# Designing a nanobody against poxvirus glutaredoxin-1

Target, glutaredoxin-1 from Poxviridae: MAQKFVTDKIKEDRITLFIKEGCPFCKRAIDFLTQRQFRKYKLSIYDIAEFKQEHELRDYFYTSTGANTVPRIFIGLTSIGGYSDMIELYQTGELYDMISVAKC

Starting nanobody, numbered sequentially along the chain: EVQLQASGGGFVQPGGSLRLSCAASGSTDDINFIGWFRQAPGKEREFVSAIQWDSGSFSYYADSVKGRFTISRDNSKNTVYLQMNSLRAEDTATYYCAPPGEGLFSGSYDYWGQGTQVTVSS

All structures and binding outcomes here are computed rather than measured.

Trial 1. The model predicts that F58L with L104G greatly weakens the interface. In CDR2, Leu58 still reaches target Ile45 but loses Ile30. In CDR3, Gly104 gives up leucine's packing against Ile30 and Thr34 of the target helix, along with its backbone hydrogen bonds. The binder shifts, plausibly because both mutations remove nonpolar bulk around target Ile30.

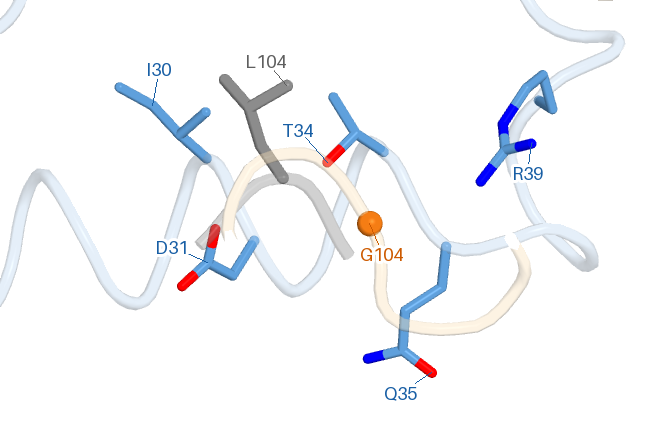
L104G near target Ile30, Asp31 and Thr34, with the old side chain gray, the new one orange and target residues blue. These views use one predicted model apiece and draw its polar contacts as dashes; the text counts only contacts that most of the models share.

Trial 2. Predicted affinity improves after D30S and F33L in CDR1. Ser30, like the aspartate, only grazes target Arg39. Leu33 trades target Thr34 for Ile45, a good hydrophobic partner, and binder Asn32 gains hydrogen bonds to the backbone of target Tyr41 and Leu43. The smaller side chain at 33 may let the loop settle closer. This design becomes the running best.

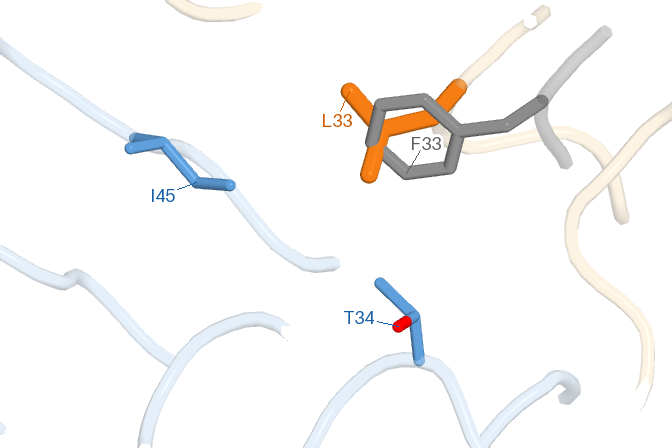
F33L with target Thr34 and Ile45.

Trial 3. With D54E and S57G in CDR2, predicted binding is weaker than for the running best. Asp54 was only marginally in contact, but Ser57 hydrogen-bonded to target Glu50 and paired backbones with Ile45. Neither replacement keeps a steady contact. Glycine lacks the hydroxyl, and its flexibility may loosen the pairing with the target strand.

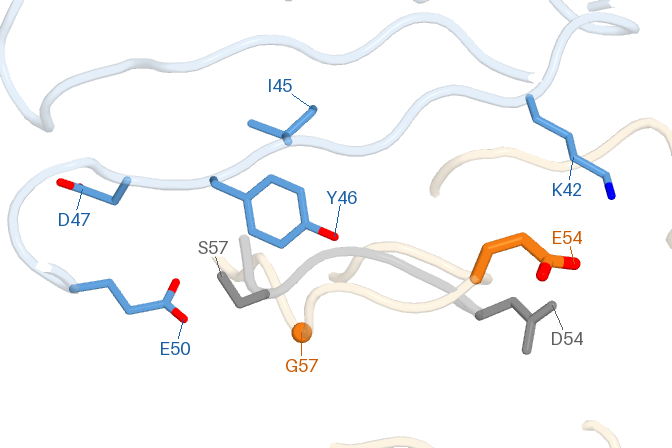
S57G and D54E near target Lys42, Ile45 and Glu50.

Trial 4. F58M with S106D is a large predicted regression. Met58 retains target Ile19 and Ile45 but loses Ile30 and the backbone bond to Ile45. In CDR3, Asp106 forfeits serine's hydrogen bonds to target Asp31, probably because a hydroxyl can donate to a carboxylate whereas a second carboxylate repels it.

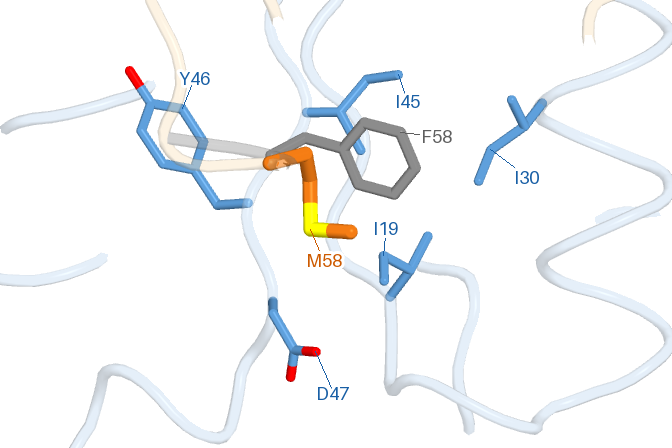
F58M among target Ile19, Ile30 and Ile45.

Trial 5. The CDR3 mutations P100Y, E102M, L104V and F105H amount to a heavy loss in predicted binding. Tyr100 still meets target Thr34, but Met102 cannot keep glutamate's salt bridge to target Arg36. Val104 and His105 lose steady contact with the helix, and the binder moves. Smaller or more polar side chains at these two positions may cover target Ile30 poorly.

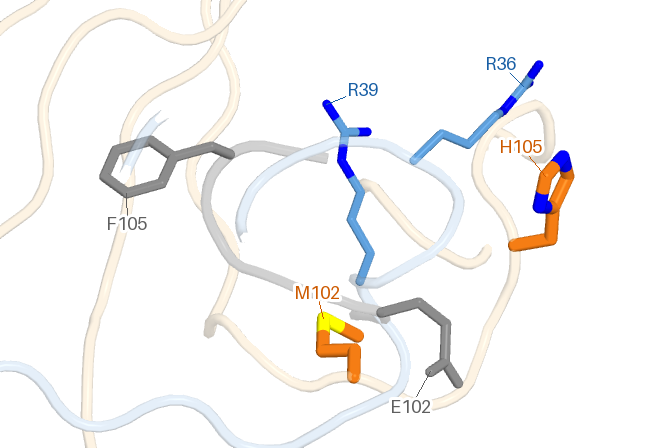
E102M and F105H with target Arg36 and Arg39, the old binder laid onto the new pose.

Trial 6. The model finds that D54E, S55M, G101K and D110N together strengthen the interface. In CDR2, Met55 gives up serine's hydrogen bond to target Arg14 but lies against Lys11 and Arg14, whose long carbon stems suit methionine. In CDR3, Lys101 preserves the backbone bond to target Arg36, while Asn110 loses a salt bridge to it. Glu54 has no steady partner. Met55 may supply the gain, though it is not tested alone. The presence of D54E here also points to S57G as the likelier liability in trial 3. All four mutations join the running best.

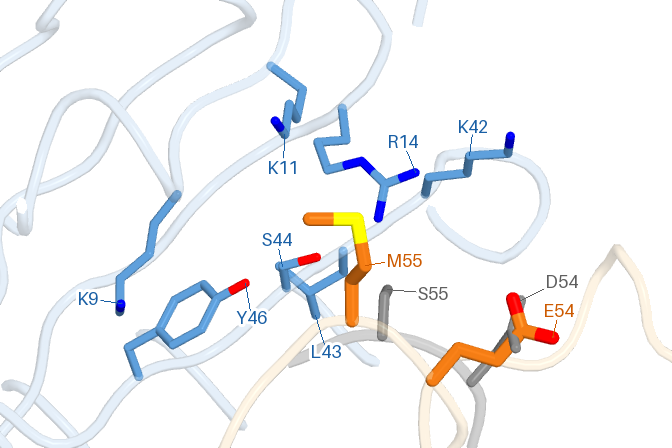
S55M and D54E near target Lys11, Arg14, Lys42 and Ser44.

Trial 7. Predicted affinity falls sharply after Q52F and G56S in CDR2. The Gln52 amide hydrogen-bonded to the backbone of target Leu43 and Ile45. Phe52 offers only nonpolar contact there, and binder Asn32 also loses its bond to Leu43. Ser56 adds a hydrogen bond to target Ile45, which apparently does not compensate.

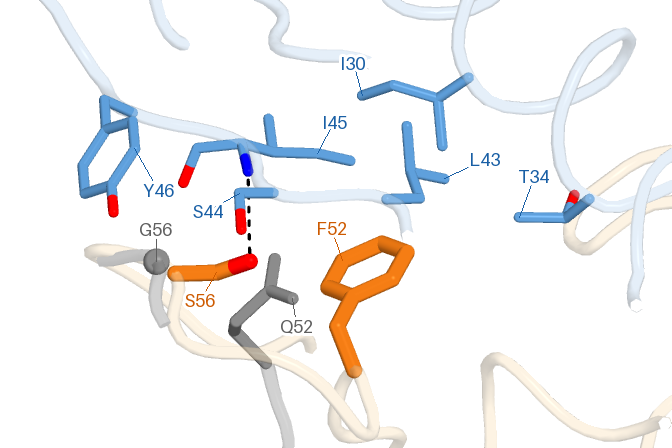
Q52F and G56S beside target Leu43, Ser44 and Ile45.

Trial 8. With G56V and F58L, modelled binding is much weaker. Val56 finds no steady partner, and Leu58 loses target Ile30 and the backbone bond to Ile45. The binder repositions, with its Asn32 leaving the target strand for Thr34 and Arg36. As in trial 1, leucine seems unable to span helix and strand as the ring does.

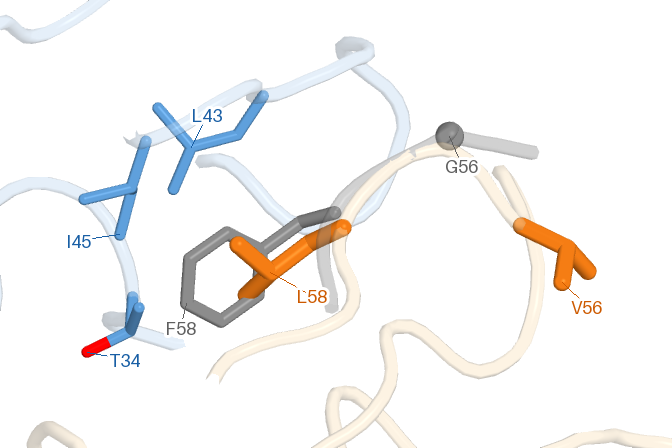
F58L and G56V near target Thr34, Leu43 and Ile45, the old binder laid onto the new pose.

Trial 9. G56N with F105S is a severe predicted setback, and the model cannot place the binder reliably. Gly56 contributed little direct contact, whereas Phe105 lay across target Lys27, Ile30 and Asp31. Serine is presumably too small and polar to replace that ring, although the two mutations cannot be separated.

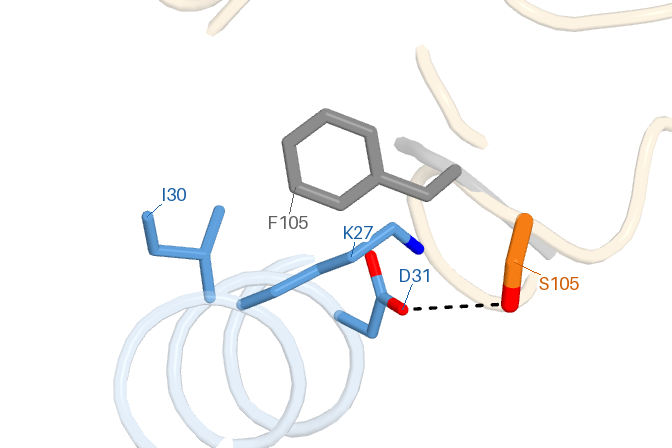
F105S with target Lys27, Ile30 and Asp31.

Trial 10. F58D and G103I bring a major loss in predicted binding, again leaving the complex uncertain. Asp58 would put a charge between target Ile30 and Ile45, an unfavorable setting. Gly103 in CDR3 paired backbones with target Thr34, a close approach that a branched side chain might obstruct.

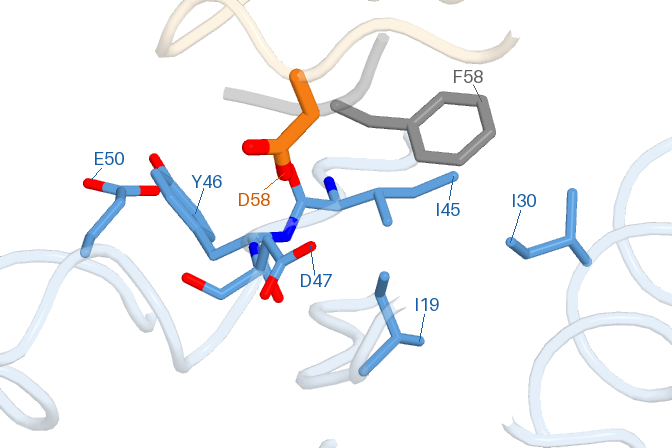
F58D near target Ile19, Ile30 and Ile45, the variant laid onto the earlier design's pose.

Trial 11. According to the model, F58Q, K101I, E102Q and F105S greatly weaken the interface, and no dependable arrangement emerges. Lys101 touched target Arg36 through its backbone, and Glu102 was by now peripheral. Replacing both rings around target Ile30 with polar groups is therefore the likelier cause.

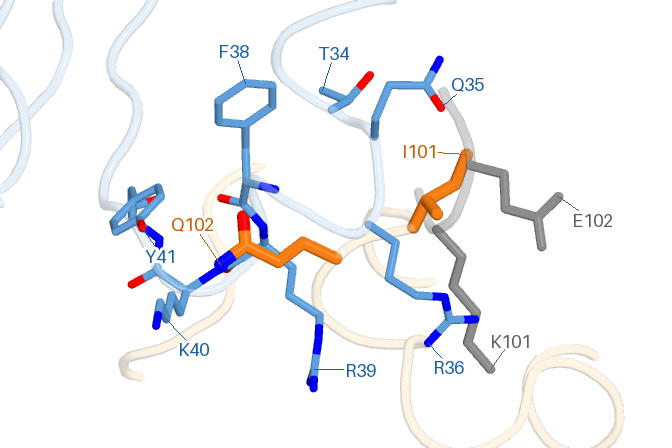
K101I and E102Q near target Gln35, Arg36 and Arg39, the variant laid onto the earlier design's pose.

Trial 12. Computed affinity drops steeply after S30W and F105R. Trp30 gains contact with target Arg39, but Arg105 loses the ring's packing and brings a positive charge close to target Lys27. Binder Pro100 and Leu104 also release target Thr34, suggesting that the hold on the helix loosens more widely.

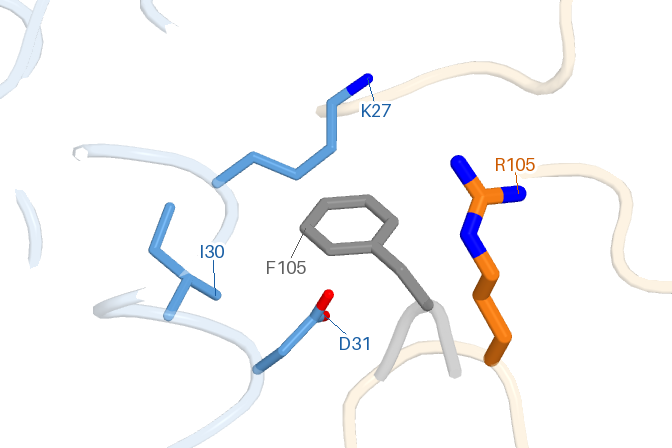
F105R with target Lys27, Ile30 and Asp31.

Trial 13. With P100D and G103K, predicted binding is weaker. Asp100 still touches target Thr34. Lys103 reaches target Asp31 and Gln35 but loses glycine's backbone bond to Thr34, and binder Lys101 loses its bond to target Arg36. Proline and glycine may shape CDR3 for this backbone pairing.

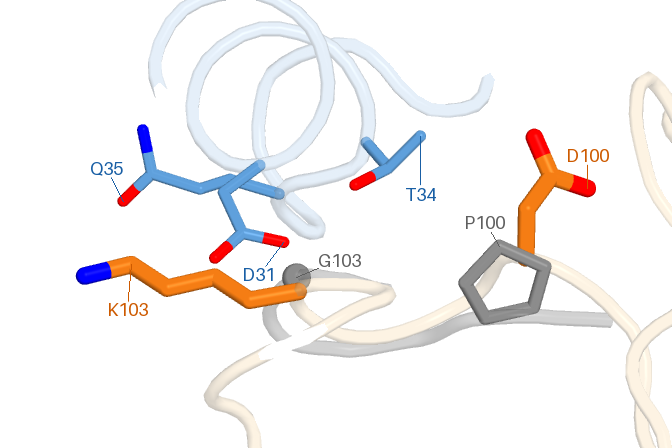
G103K and P100D beside target Asp31, Thr34 and Gln35.

Trial 14. Q52F with K101G falls far behind the running best in the prediction. Gly101 loses the bond to target Arg36, although glycine made it in earlier designs. Phe52 again sacrifices the amide's bonds to the target strand, and binder Asn32 again loses its bond to target Leu43. This repetition implicates Q52F.

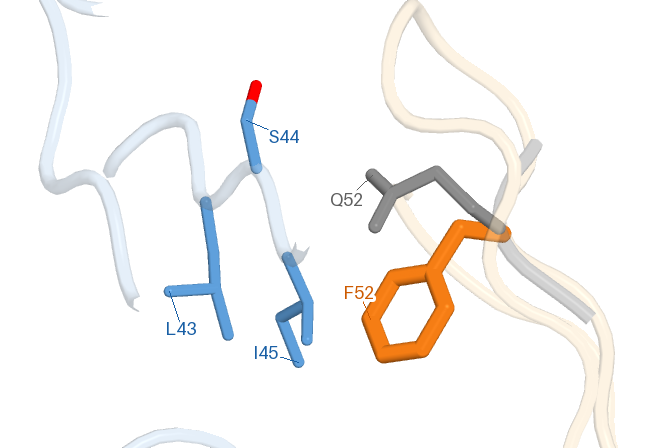
Q52F beside target Leu43, Ser44 and Ile45.

Trial 15. N32R, G56L, L104S and F105L make for a large predicted loss, with no trustworthy placement of the binder. Arg32 replaces a short amide that bonded to the backbone of target Tyr41 and Leu43, while Ser104 and Leu105 reduce the nonpolar cover available for the helix. Leu56 adds bulk beside the target strand. Any of these could contribute.

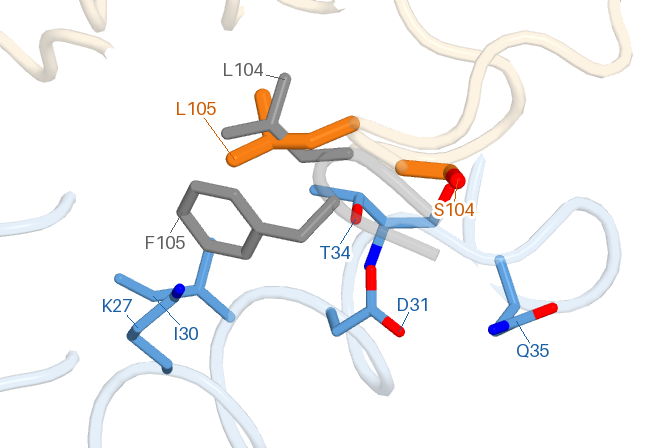
F105L and L104S near target Lys27, Ile30 and Thr34, the variant laid onto the earlier design's pose.

Trial 16. The model indicates that S30F, F58Y, K101R and S106Q weaken the interface. Phe30 touches target Lys40, and Tyr58 preserves the ring's contacts with target Ile30 and Ile45. Arg101, however, sits near the like-charged target Arg39, and Gln106 loses serine's bonds to target Asp31. These polar changes may explain the decline, as may a reduction in binder Ser57's contacts.

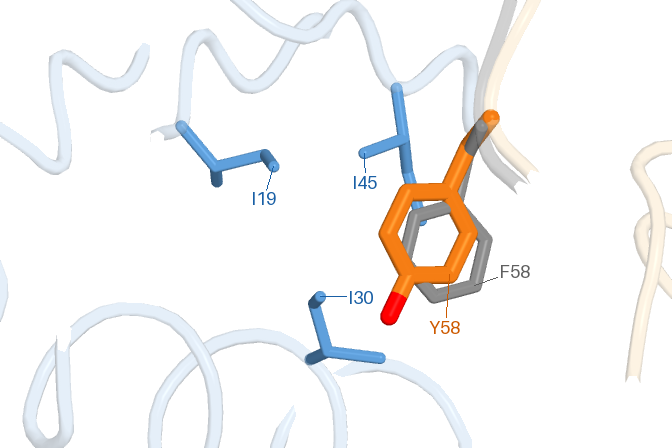
F58Y among target Ile19, Ile30 and Ile45.

The best design overall comes from trial 6 and carries D30S, F33L, D54E, S55M, G101K and D110N. It is predicted to bind better than the starting nanobody, with a confidently modelled interface.

Final sequence: EVQLQASGGGFVQPGGSLRLSCAASGSTDSINLIGWFRQAPGKEREFVSAIQWEMGSFSYYADSVKGRFTISRDNSKNTVYLQMNSLRAEDTATYYCAPPKEGLFSGSYNYWGQGTQVTVSS

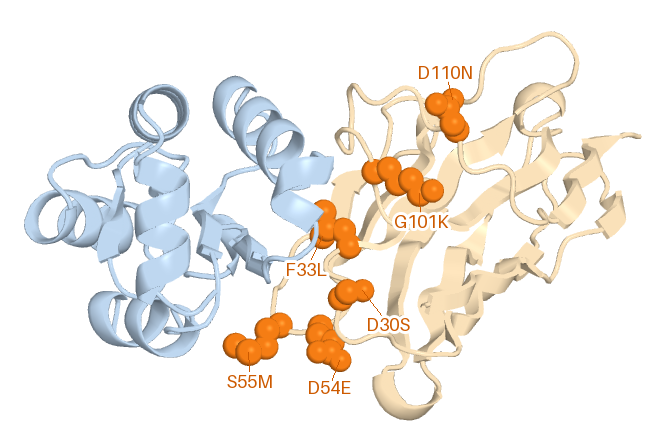
The final complex, with the target pale blue, the binder pale orange and side chains that differ from the start as orange spheres.

The predictions favor a binder that grips both the target helix around Ile30 and the strand around Ile45. Because the mutations come in groups, individual preferences remain inferences. The helix appears to want nonpolar cover from binder Leu104 and Phe105, a small hydrogen-bond donor at 106 for target Asp31, and a loop shaped by Pro100 and Gly103. An aromatic ring at binder position 58 bridges helix and strand. The strand favors the compact polar side chains of binder Asn32, Gln52 and Ser57, with Leu33 and Met55 adding nonpolar contact nearby. At the edge, framework Tyr60 rests against target Lys27, and framework Lys66 forms a salt bridge with target Glu21.

The predictions argue against shrinking or charging the binder's side chains at 58, 104 and 105, replacing its Gln52 amide with a ring, or placing like charges beside target Lys27, Asp31 or Arg39. Binder Gly56 is also best kept, since every variant replacing it fares much worse in the model, though always alongside other mutations.